Minibinder replacements against the hemerythrin domain-containing protein

The target is a hemerythrin domain-containing protein from a Deltaproteobacteria bacterium.

Target sequence: MPNAVQMIRQDHKKVKGLFRKFYQAKNNGAKKRIADQVIQELEVHTTLEEEIFYPAVQNELGDKEMIDEANKEHQQAKEIIQELKTLDSEDDQLKEQFAELVECIKHHVEEEESEMLPKAEESGMDLTDYGKQMSERKAELTGKTQTKTSKSKSGRKAKAKSKRRRSRRAA

Starting binder, the first parent: QEENFTDAEYERMFLRLAKKMLAGKEFAKFRIERMERLIQKASPERAKEMQKIFDKAIKILSQ

Predicted complex (target, then binder):
């Protein structure tokens, strides 16, 4: 199971791979689908960082300026993402606006991997535990959009949870 | 690797960034670097025009 820094580096590598696939895609429909996948990956990734990793780094290292800059870069990416969401596969601007997102993310990743991630690795932070928290949160974010199959649950009473998931769910 | 863009596409990308630069009180460093790379990729004659626009925008933002 990857620790928090390994998860972040893995997400960065995945997104960079998707950038290459976007540029290699031969038709606009494929480009649009890849852009949408990149947006989804980035929105999950930034949520994990903002909810778990950045607060942990700030609490352990106290480097508020570094965290503020990272959050500013996230805001810049979110603005471009919102612009991209207004474009369909036939918009001439799709390729152009995606290239701007690529540059924004490359800049952010370079800053993060050269400074924040090494500092977190050297800090003594429990990166294994933070990685576990991030993995659990990631499953909630992606599992809820992709349902757990059968159904969502049930029993509005969380207390009965220790007793059993009712099979069936009666609701 | 970045997609190959036509000269018209490079110019449009550059002009859109210039407009964002002039509309925002703060202009992100990655956008400045992007504009510089777009000038480098343009033909010499287009690069001269783009450089003039870039220098003017930077001067305005510096006020």
């Amino acid at each position: 199971m990857p620790n928090a820094v390994q998860m972040i580096r893995q997400d960065h590598k995945k997104v960079k791979g998707l950038f290459r696939k976007f540029y290699q895609a031969k038709n606009n429909g494929a480009k649009k689908r890849i852009a949408d996948q990149v947006i989804q990956e980035l929105e999950v990734h930034t949520t994990l960082e903002e909810e778990i990793f950045y607060p942990a780094v700030q609490n352990e290292l106290g480097d508020k300026e570094m965290i503020d800059e990272a959050n500013k870069e996230h805001q810049q990416a979110k603005e471009i993402i919102q612009e991209l969401k207004t474009l369909d596969s036939e918009d001439d601007q799709l390729k152009e606006q995606f290239a701007e997102l690529v540059e924004c993310i490359k800049h952010h990743v370079e800053e993060e991997e050269s400074e924040m991630l090494p500092k977190a690795e050297e800090s003594g932070m429990d990166l294994t535990d933070y990685g576990k928290q991030m993995s659990e949160r990631k499953a909630e974010l992606t599992g809820k959009t992709q349902t757990k199959t059968s159904k969502s649950k049930s029993g509005r009473k969380a207390k009965a949870k220790s007793k059993r998931r009712r099979s069936r769910r009666a609701a | 690797q970045e997609e190959n863009f036509t000269d018209a596409e490079y110019e449009r990308m550059f002009l859109r960034l210039a407009k964002k630069m002039l509309a925002g009180k703060e202009f992100a460093k990655f956008r400045i670097e992007r504009m510089e790379r777009l000038i480098q990729k343009a033909s010499p004659e287009r690069a001269k025009e783009m450089q003039k626009i870039f220098d003017k925008a930077i001067k305005i933002l510096s006020q």

All structures here are computed models, and every stated effect on binding is a computed estimate that no experiment has tested.

Trial 1. The replacement is F27Y, in the binder's loop between helices 1 and 2. In the parent, F27 has no steady contact with the target. By the model's reckoning, the F27Y variant is a much weaker binder than the parent, which stays in place. The model offers no reliable placement for Y27. The change adds one hydroxyl to an aromatic ring, and the parent's contacts do not explain why that should cost so much.

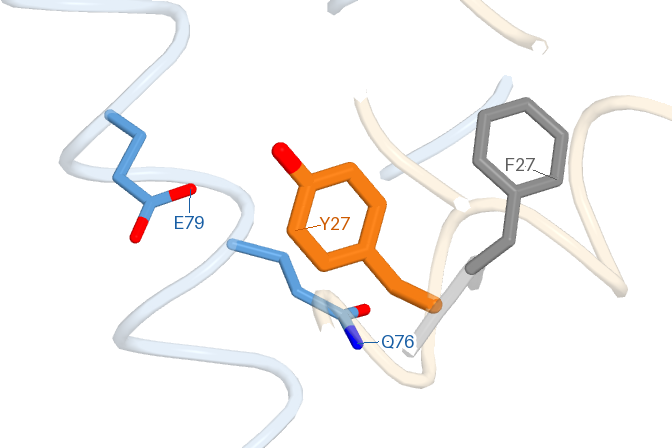
Binder position 27 with F27Y, laid onto the earlier design's pose, near target residues Q76 and E79; the old side chain is gray, the new one orange and the target blue. Throughout, dashed lines are the polar contacts of just the one model drawn; the text goes by what most predictions agree on, which may be fewer bonds.

Trial 2. Two replacements come together in the N-terminal loop, Q1V and F5E. Q1 only grazes the target's Y23, while F5 lies against K95, E96 and A99. Under Q1V and F5E, the interface with the target is predicted to become much weaker, so the parent is kept. Neither new residue gets a trustworthy position. Swapping a large nonpolar ring for a charged side chain beside A99 and the acidic E96 is a likely contributor, but the pair is not separated here.

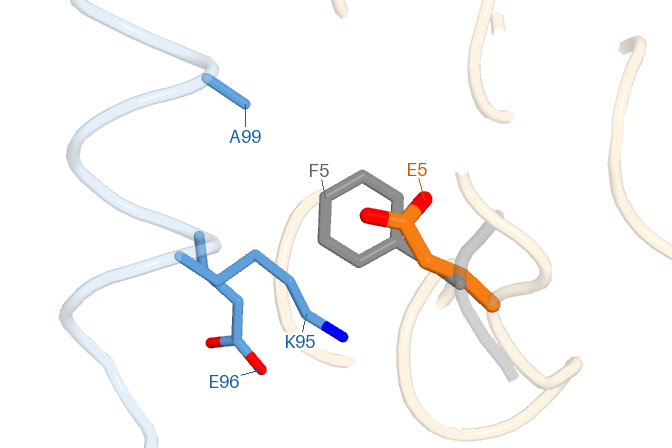
Binder position 5 with F5E, laid onto the earlier design's pose, near target residues K95, E96 and A99.

Trial 3. The replacement is R31Q, on helix 2. R31 forms a salt bridge with the target's E100. Binding-wise, the R31Q variant is predicted to be impaired, and the parent remains. Where Q31 would sit is uncertain in the model. Glutamine carries no charge, so the loss of the ionic pairing with E100 may be what hurts.

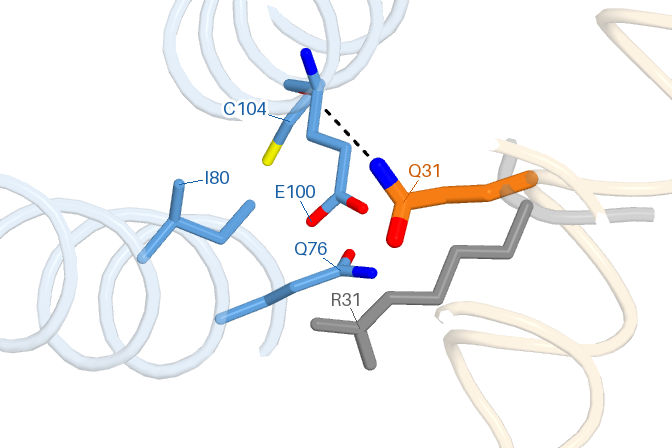
Binder position 31 with R31Q, near target residues Q76, I80, E100 and C104.

Trial 4. The replacement is E2K, in the N-terminal loop. E2 sits near the target's E103, negative facing negative. Following E2K, predicted binding to the target is essentially unaltered, and the parent is not replaced. K2 makes only slight contact with Y23, and elsewhere the binder's R16 picks up a hydrogen bond to Q93. Removing the like charge seems to bring little, perhaps because the original repulsion is mild.

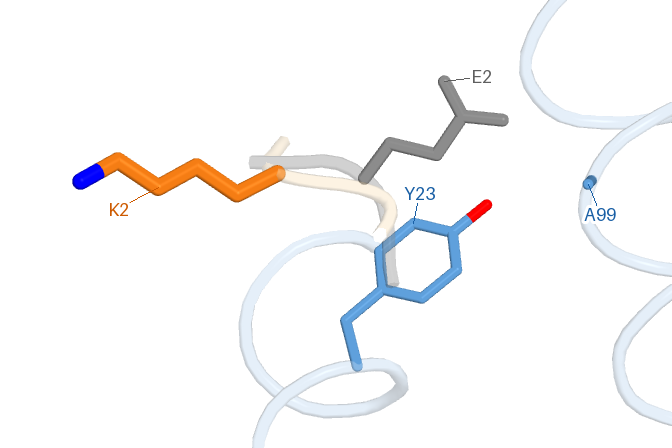
Binder position 2 with E2K, near target residues Y23 and A99.

Trial 5. The replacement is E9R, on helix 1. E9 forms a salt bridge with the target's K95, though it also lies near the like-charged E96. By the model's reckoning, the E9R variant is a much weaker binder than the parent, which carries on unchanged. R9 has no dependable modelled position. Arginine would bring a positive charge towards K95, so repulsion in place of attraction is a plausible cause.

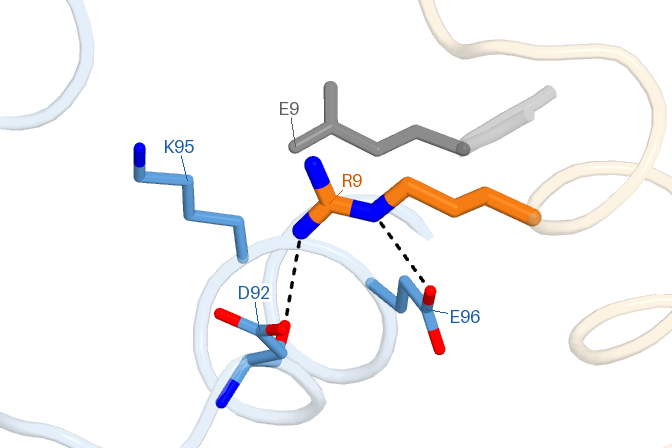
Binder position 9 with E9R, near target residues D92, K95 and E96.

Trial 6. Two helix 1 replacements come together, R16K and K20E. R16 pairs with the target's E96 and also hydrogen-bonds to and lies against Q97; K20 forms salt bridges with E83 and E100. Under R16K and K20E, the interface with the target is expected to become weaker, and the parent stays. The model is unsure of both new side chains. R16K preserves the charge whereas K20E reverses it in front of two acids, which makes K20E the likelier suspect, though the trial cannot prove it.

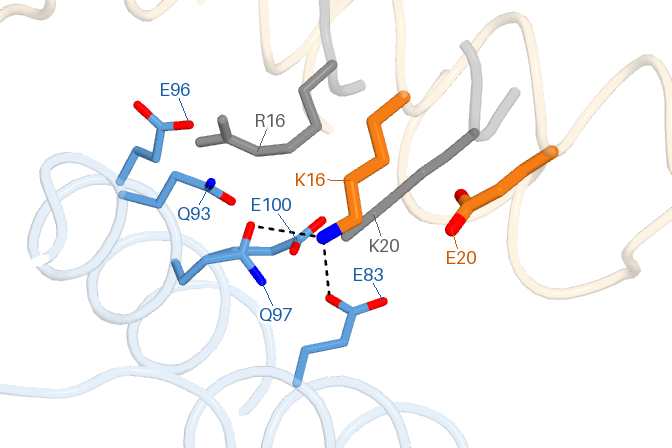
Binder positions 16 and 20 with R16K and K20E, near target residues E83, Q93, E96, Q97 and E100.

Trial 7. The replacement is R34L, on helix 2. R34 both lies against the target's E103 and forms a salt bridge with it. Binding-wise, the R34L variant is predicted to be improved, and it becomes the new parent. L34 still rests against E103 but no longer pairs with it. R12 now contacts E96 and K29 contacts H107, while R16 gives up its salt bridge with E96. A compact nonpolar side chain may simply suit this spot better than a charged one.

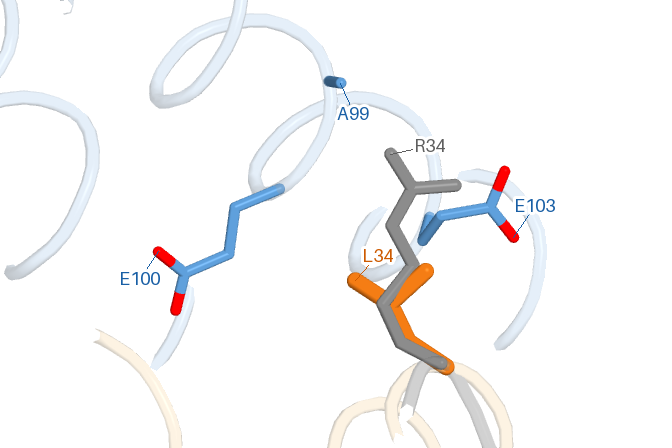
Binder position 34 with R34L, near target residues A99, E100 and E103.

Trial 8. The replacement is R31Q again, now in a parent carrying L34. R31 still forms its salt bridge with the target's E100. Following R31Q, predicted binding to the target is about unaltered, and the parent is retained. This time Q31 is placed, with a hydrogen bond to E100. That polar link may make up for the lost charge, which would mean the cost of this replacement depends on the surrounding design.

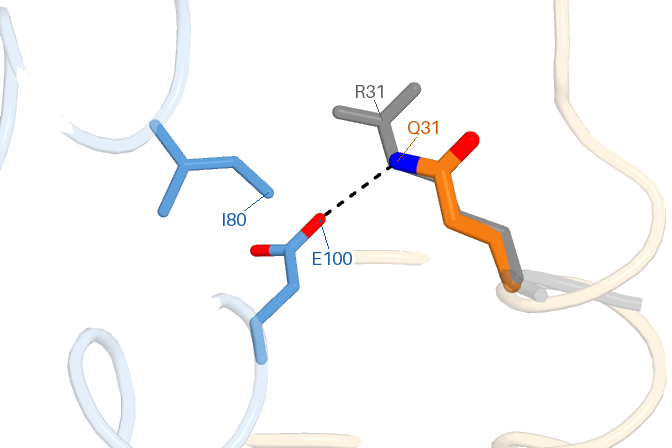
Binder position 31 with R31Q in the L34 parent, near target residues I80 and E100.

Trial 9. The replacement is F5V, in the N-terminal loop. F5 covers the target's K95, E96 and A99. By the model's reckoning, the F5V variant is a weaker binder than the parent, which is kept. V5 reaches Y23 and A99 but not K95 or E96. Around it, E3 loses Y23, K20 loses its salt bridge with E100, and M13 shifts from E96 to E100. Valine is nonpolar too, so its smaller size is the probable shortcoming.

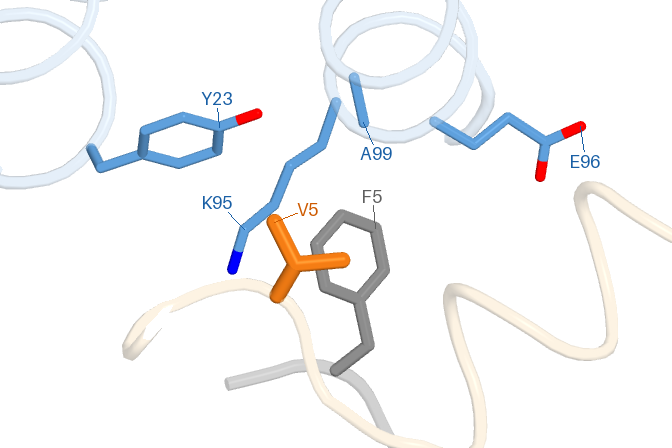
Binder position 5 with F5V, near target residues Y23, K95, E96 and A99.

Trial 10. The replacement is R31E, on helix 2. R31 holds its salt bridge with the target's E100. Under R31E, the interface with the target is predicted to become weaker, leaving the parent as it was. E31 now lies close to E100, acid beside acid. L17 loses its contact with E100, and K20 loses its salt bridges with both E83 and E100. Repulsion between the two glutamates is the likeliest reason.

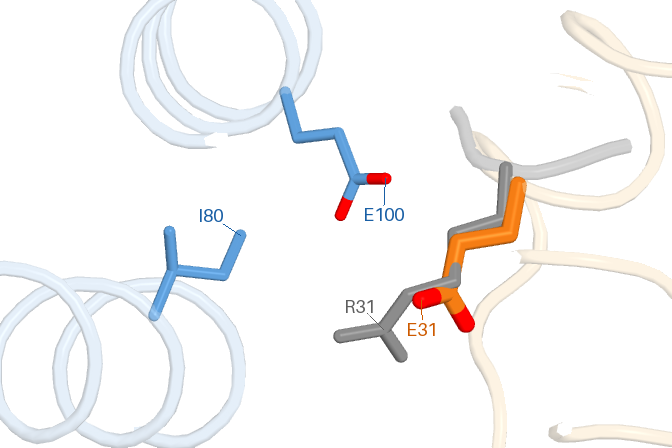
Binder position 31 with R31E, near target residues I80 and E100.

Trial 11. Two replacements come together, E9P on helix 1 and E26S in the loop between the helices. E9 forms a salt bridge with the target's K95, and E26 both contacts and pairs with K72. Binding-wise, the E9P and E26S variant is predicted to be badly impaired, and the parent stands. Neither new residue is placed with any assurance. Both replacements remove a negative charge facing a lysine, and proline often disturbs helices; the trial does not say which matters most.

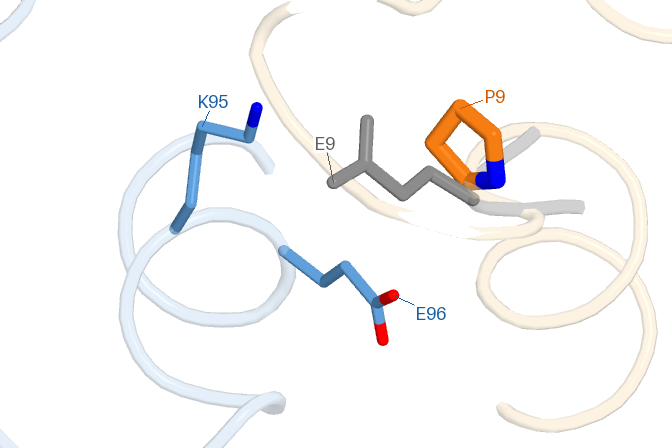
Binder position 9 with E9P, laid onto the earlier design's pose, near target residues K95 and E96.

Trial 12. The replacement is L17R, on helix 1. L17 rests against the target's E100. Following L17R, predicted binding to the target is greatly reduced, and the parent is unchanged. R17 cannot be located reliably. An arginine near a glutamate ought to be attractive, so charge does not account for this; the longer side chain may be hard to fit.

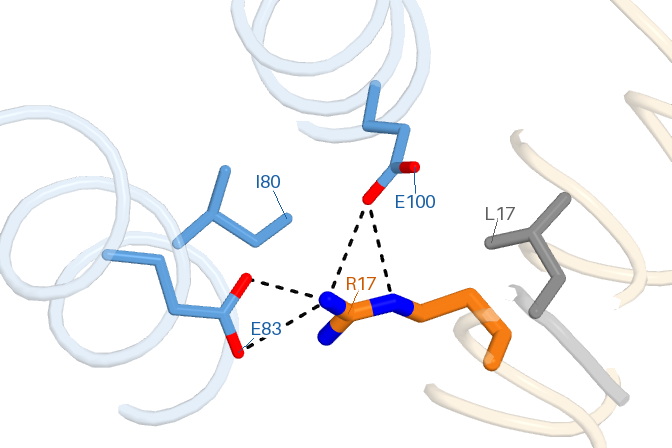
Binder position 17 with L17R, near target residues I80, E83 and E100.

Trial 13. Two replacements come together, E9Q on helix 1 and R37K on helix 2. E9 forms a salt bridge with the target's K95, and R37 forms one with E103. By the model's reckoning, the E9Q and R37K variant is a stronger binder than the parent and takes its place. Q9 makes only a slight contact with E96, K37 keeps the salt bridge with E103, and R12 loses its contact with E96. A neutral residue near E96 may help by removing a negative charge, but the two replacements are not tested apart.

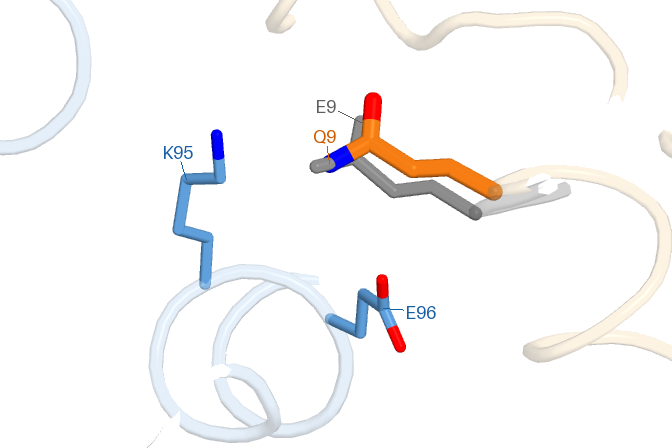
Binder position 9 with E9Q, near target residues K95 and E96.

Trial 14. Two replacements come together, F5L in the N-terminal loop and F30I on helix 2. F5 lies against the target's K95, E96 and A99; F30 spans Q76, I80, E100, E103, C104 and H107. Under F5L and F30I, the interface with the target is expected to become much weaker, and the parent is kept. L5 touches only K95, and I30 only C104 and H107. R12 regains E96, R31 reaches Q76, and A28 makes a backbone hydrogen bond to Q76, but R16 loses its salt bridge with E83 and K20 its one with E100. Smaller nonpolar side chains probably cover too little here, though the share of each is unknown.

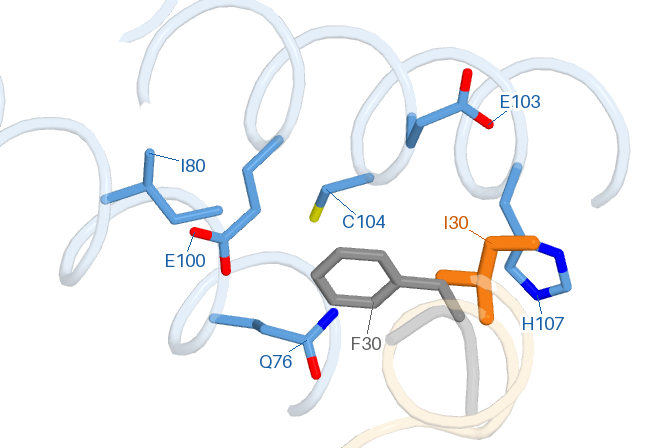
Binder position 30 with F30I, near target residues Q76, I80, E100, E103, C104 and H107.

Trial 15. The replacement is E33F, on helix 2. E33 has only a marginal contact with the target's H107. Binding-wise, the E33F variant is predicted to be impaired, so the parent continues. F33 lies against H107, and F27 gains contacts with Q75, Q76 and E79. In exchange, F30 loses I80 and R31 loses its salt bridge with E100. The new aromatic contacts may not repay those losses.

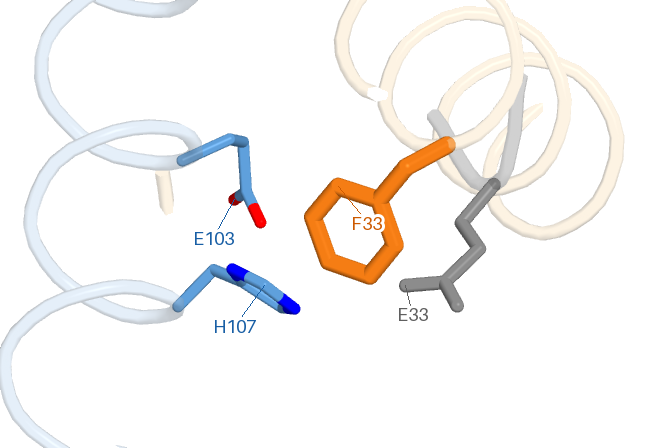
Binder position 33 with E33F, near target residues E103 and H107.

Trial 16. The replacement is L17S, on helix 1. L17 rests against the target's E100. Following L17S, predicted binding to the target is enhanced, and the variant becomes the parent. S17 has no steady contact with the target, and K20 loses its salt bridge with E100, while E33 gains a hydrogen bond to H107. These changes only partly explain the gain; a small side chain may be easier to accommodate here.

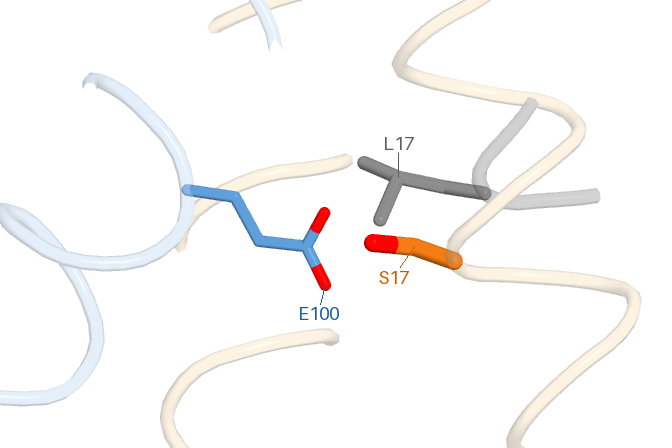
Binder position 17 with L17S, near target residue E100.

Trial 17. The replacement is Q1M, at the start of the N-terminal loop. Q1 makes slight contact with the target's R20, Y23 and Q24. By the model's reckoning, the Q1M variant is a much weaker binder than the parent, which is left as it stands. M1 has no settled position. Methionine trades a polar side chain for a nonpolar one, but such light contacts do not explain so large an effect.

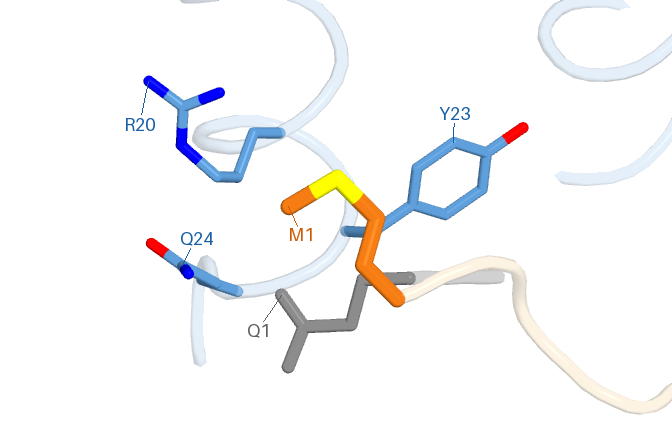
Binder position 1 with Q1M, near target residues R20, Y23 and Q24.

The best design overall is the parent left after trial 17. It carries R34L, E9Q, R37K and L17S, and it is predicted to bind far better than the starting design.

Final binder: QEENFTDAQYERMFLRSAKKMLAGKEFAKFRIELMEKLIQKASPERAKEMQKIFDKAIKILSQ

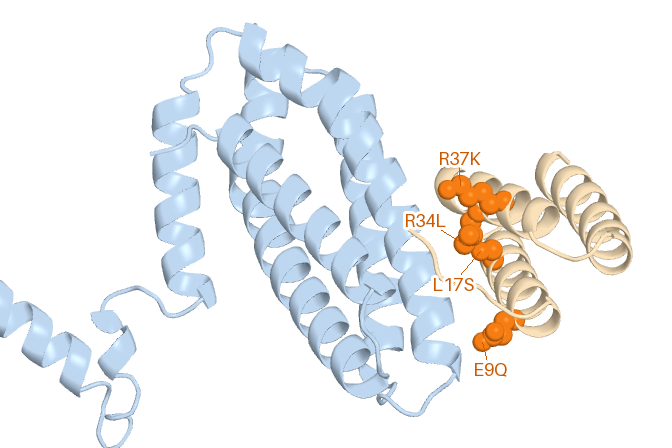
The whole final complex, with the target pale blue, the binder pale orange and the side chains that differ from the start shown as orange spheres.

What this target wants from a binder

The predictions favor large aromatic residues at binder positions 5 and 30. F5 covers K95, E96 and A99, and valine there is predicted to be weaker; F30 reaches from Q76 to H107, though its only replacement came alongside one at F5. At position 34, leucine against E103 is favored over arginine.

Around these contacts, the target is rich in acids. The final model answers them with positive charge: R12 pairs with E96, R16 with E83 and E100, K20 with E83, R31 with E100, and K37 with E103. At position 31, glutamate is disfavored, while glutamine is worse in one parent and about equal in another. Reversing the charge at position 20 looks risky, though it was tried only together with R16K.

Not every position near an acid wants a positive charge. At position 17, serine is favored and arginine strongly disfavored, so a small side chain seems the safer choice. At position 9, arginine is strongly disfavored, while glutamine appears in an improved pair. E26 pairs with the target's K72 and is a sensible residue to keep, although its own contribution was never isolated.

The predictions also advise caution at positions 1 and 27, where direct contacts are slight or absent yet Q1M and F27Y both look very costly for reasons the contacts do not show. Position 2 appears more tolerant. Finally, an added aromatic contact, as with E33F, is no sure gain if it comes with the loss of existing ones.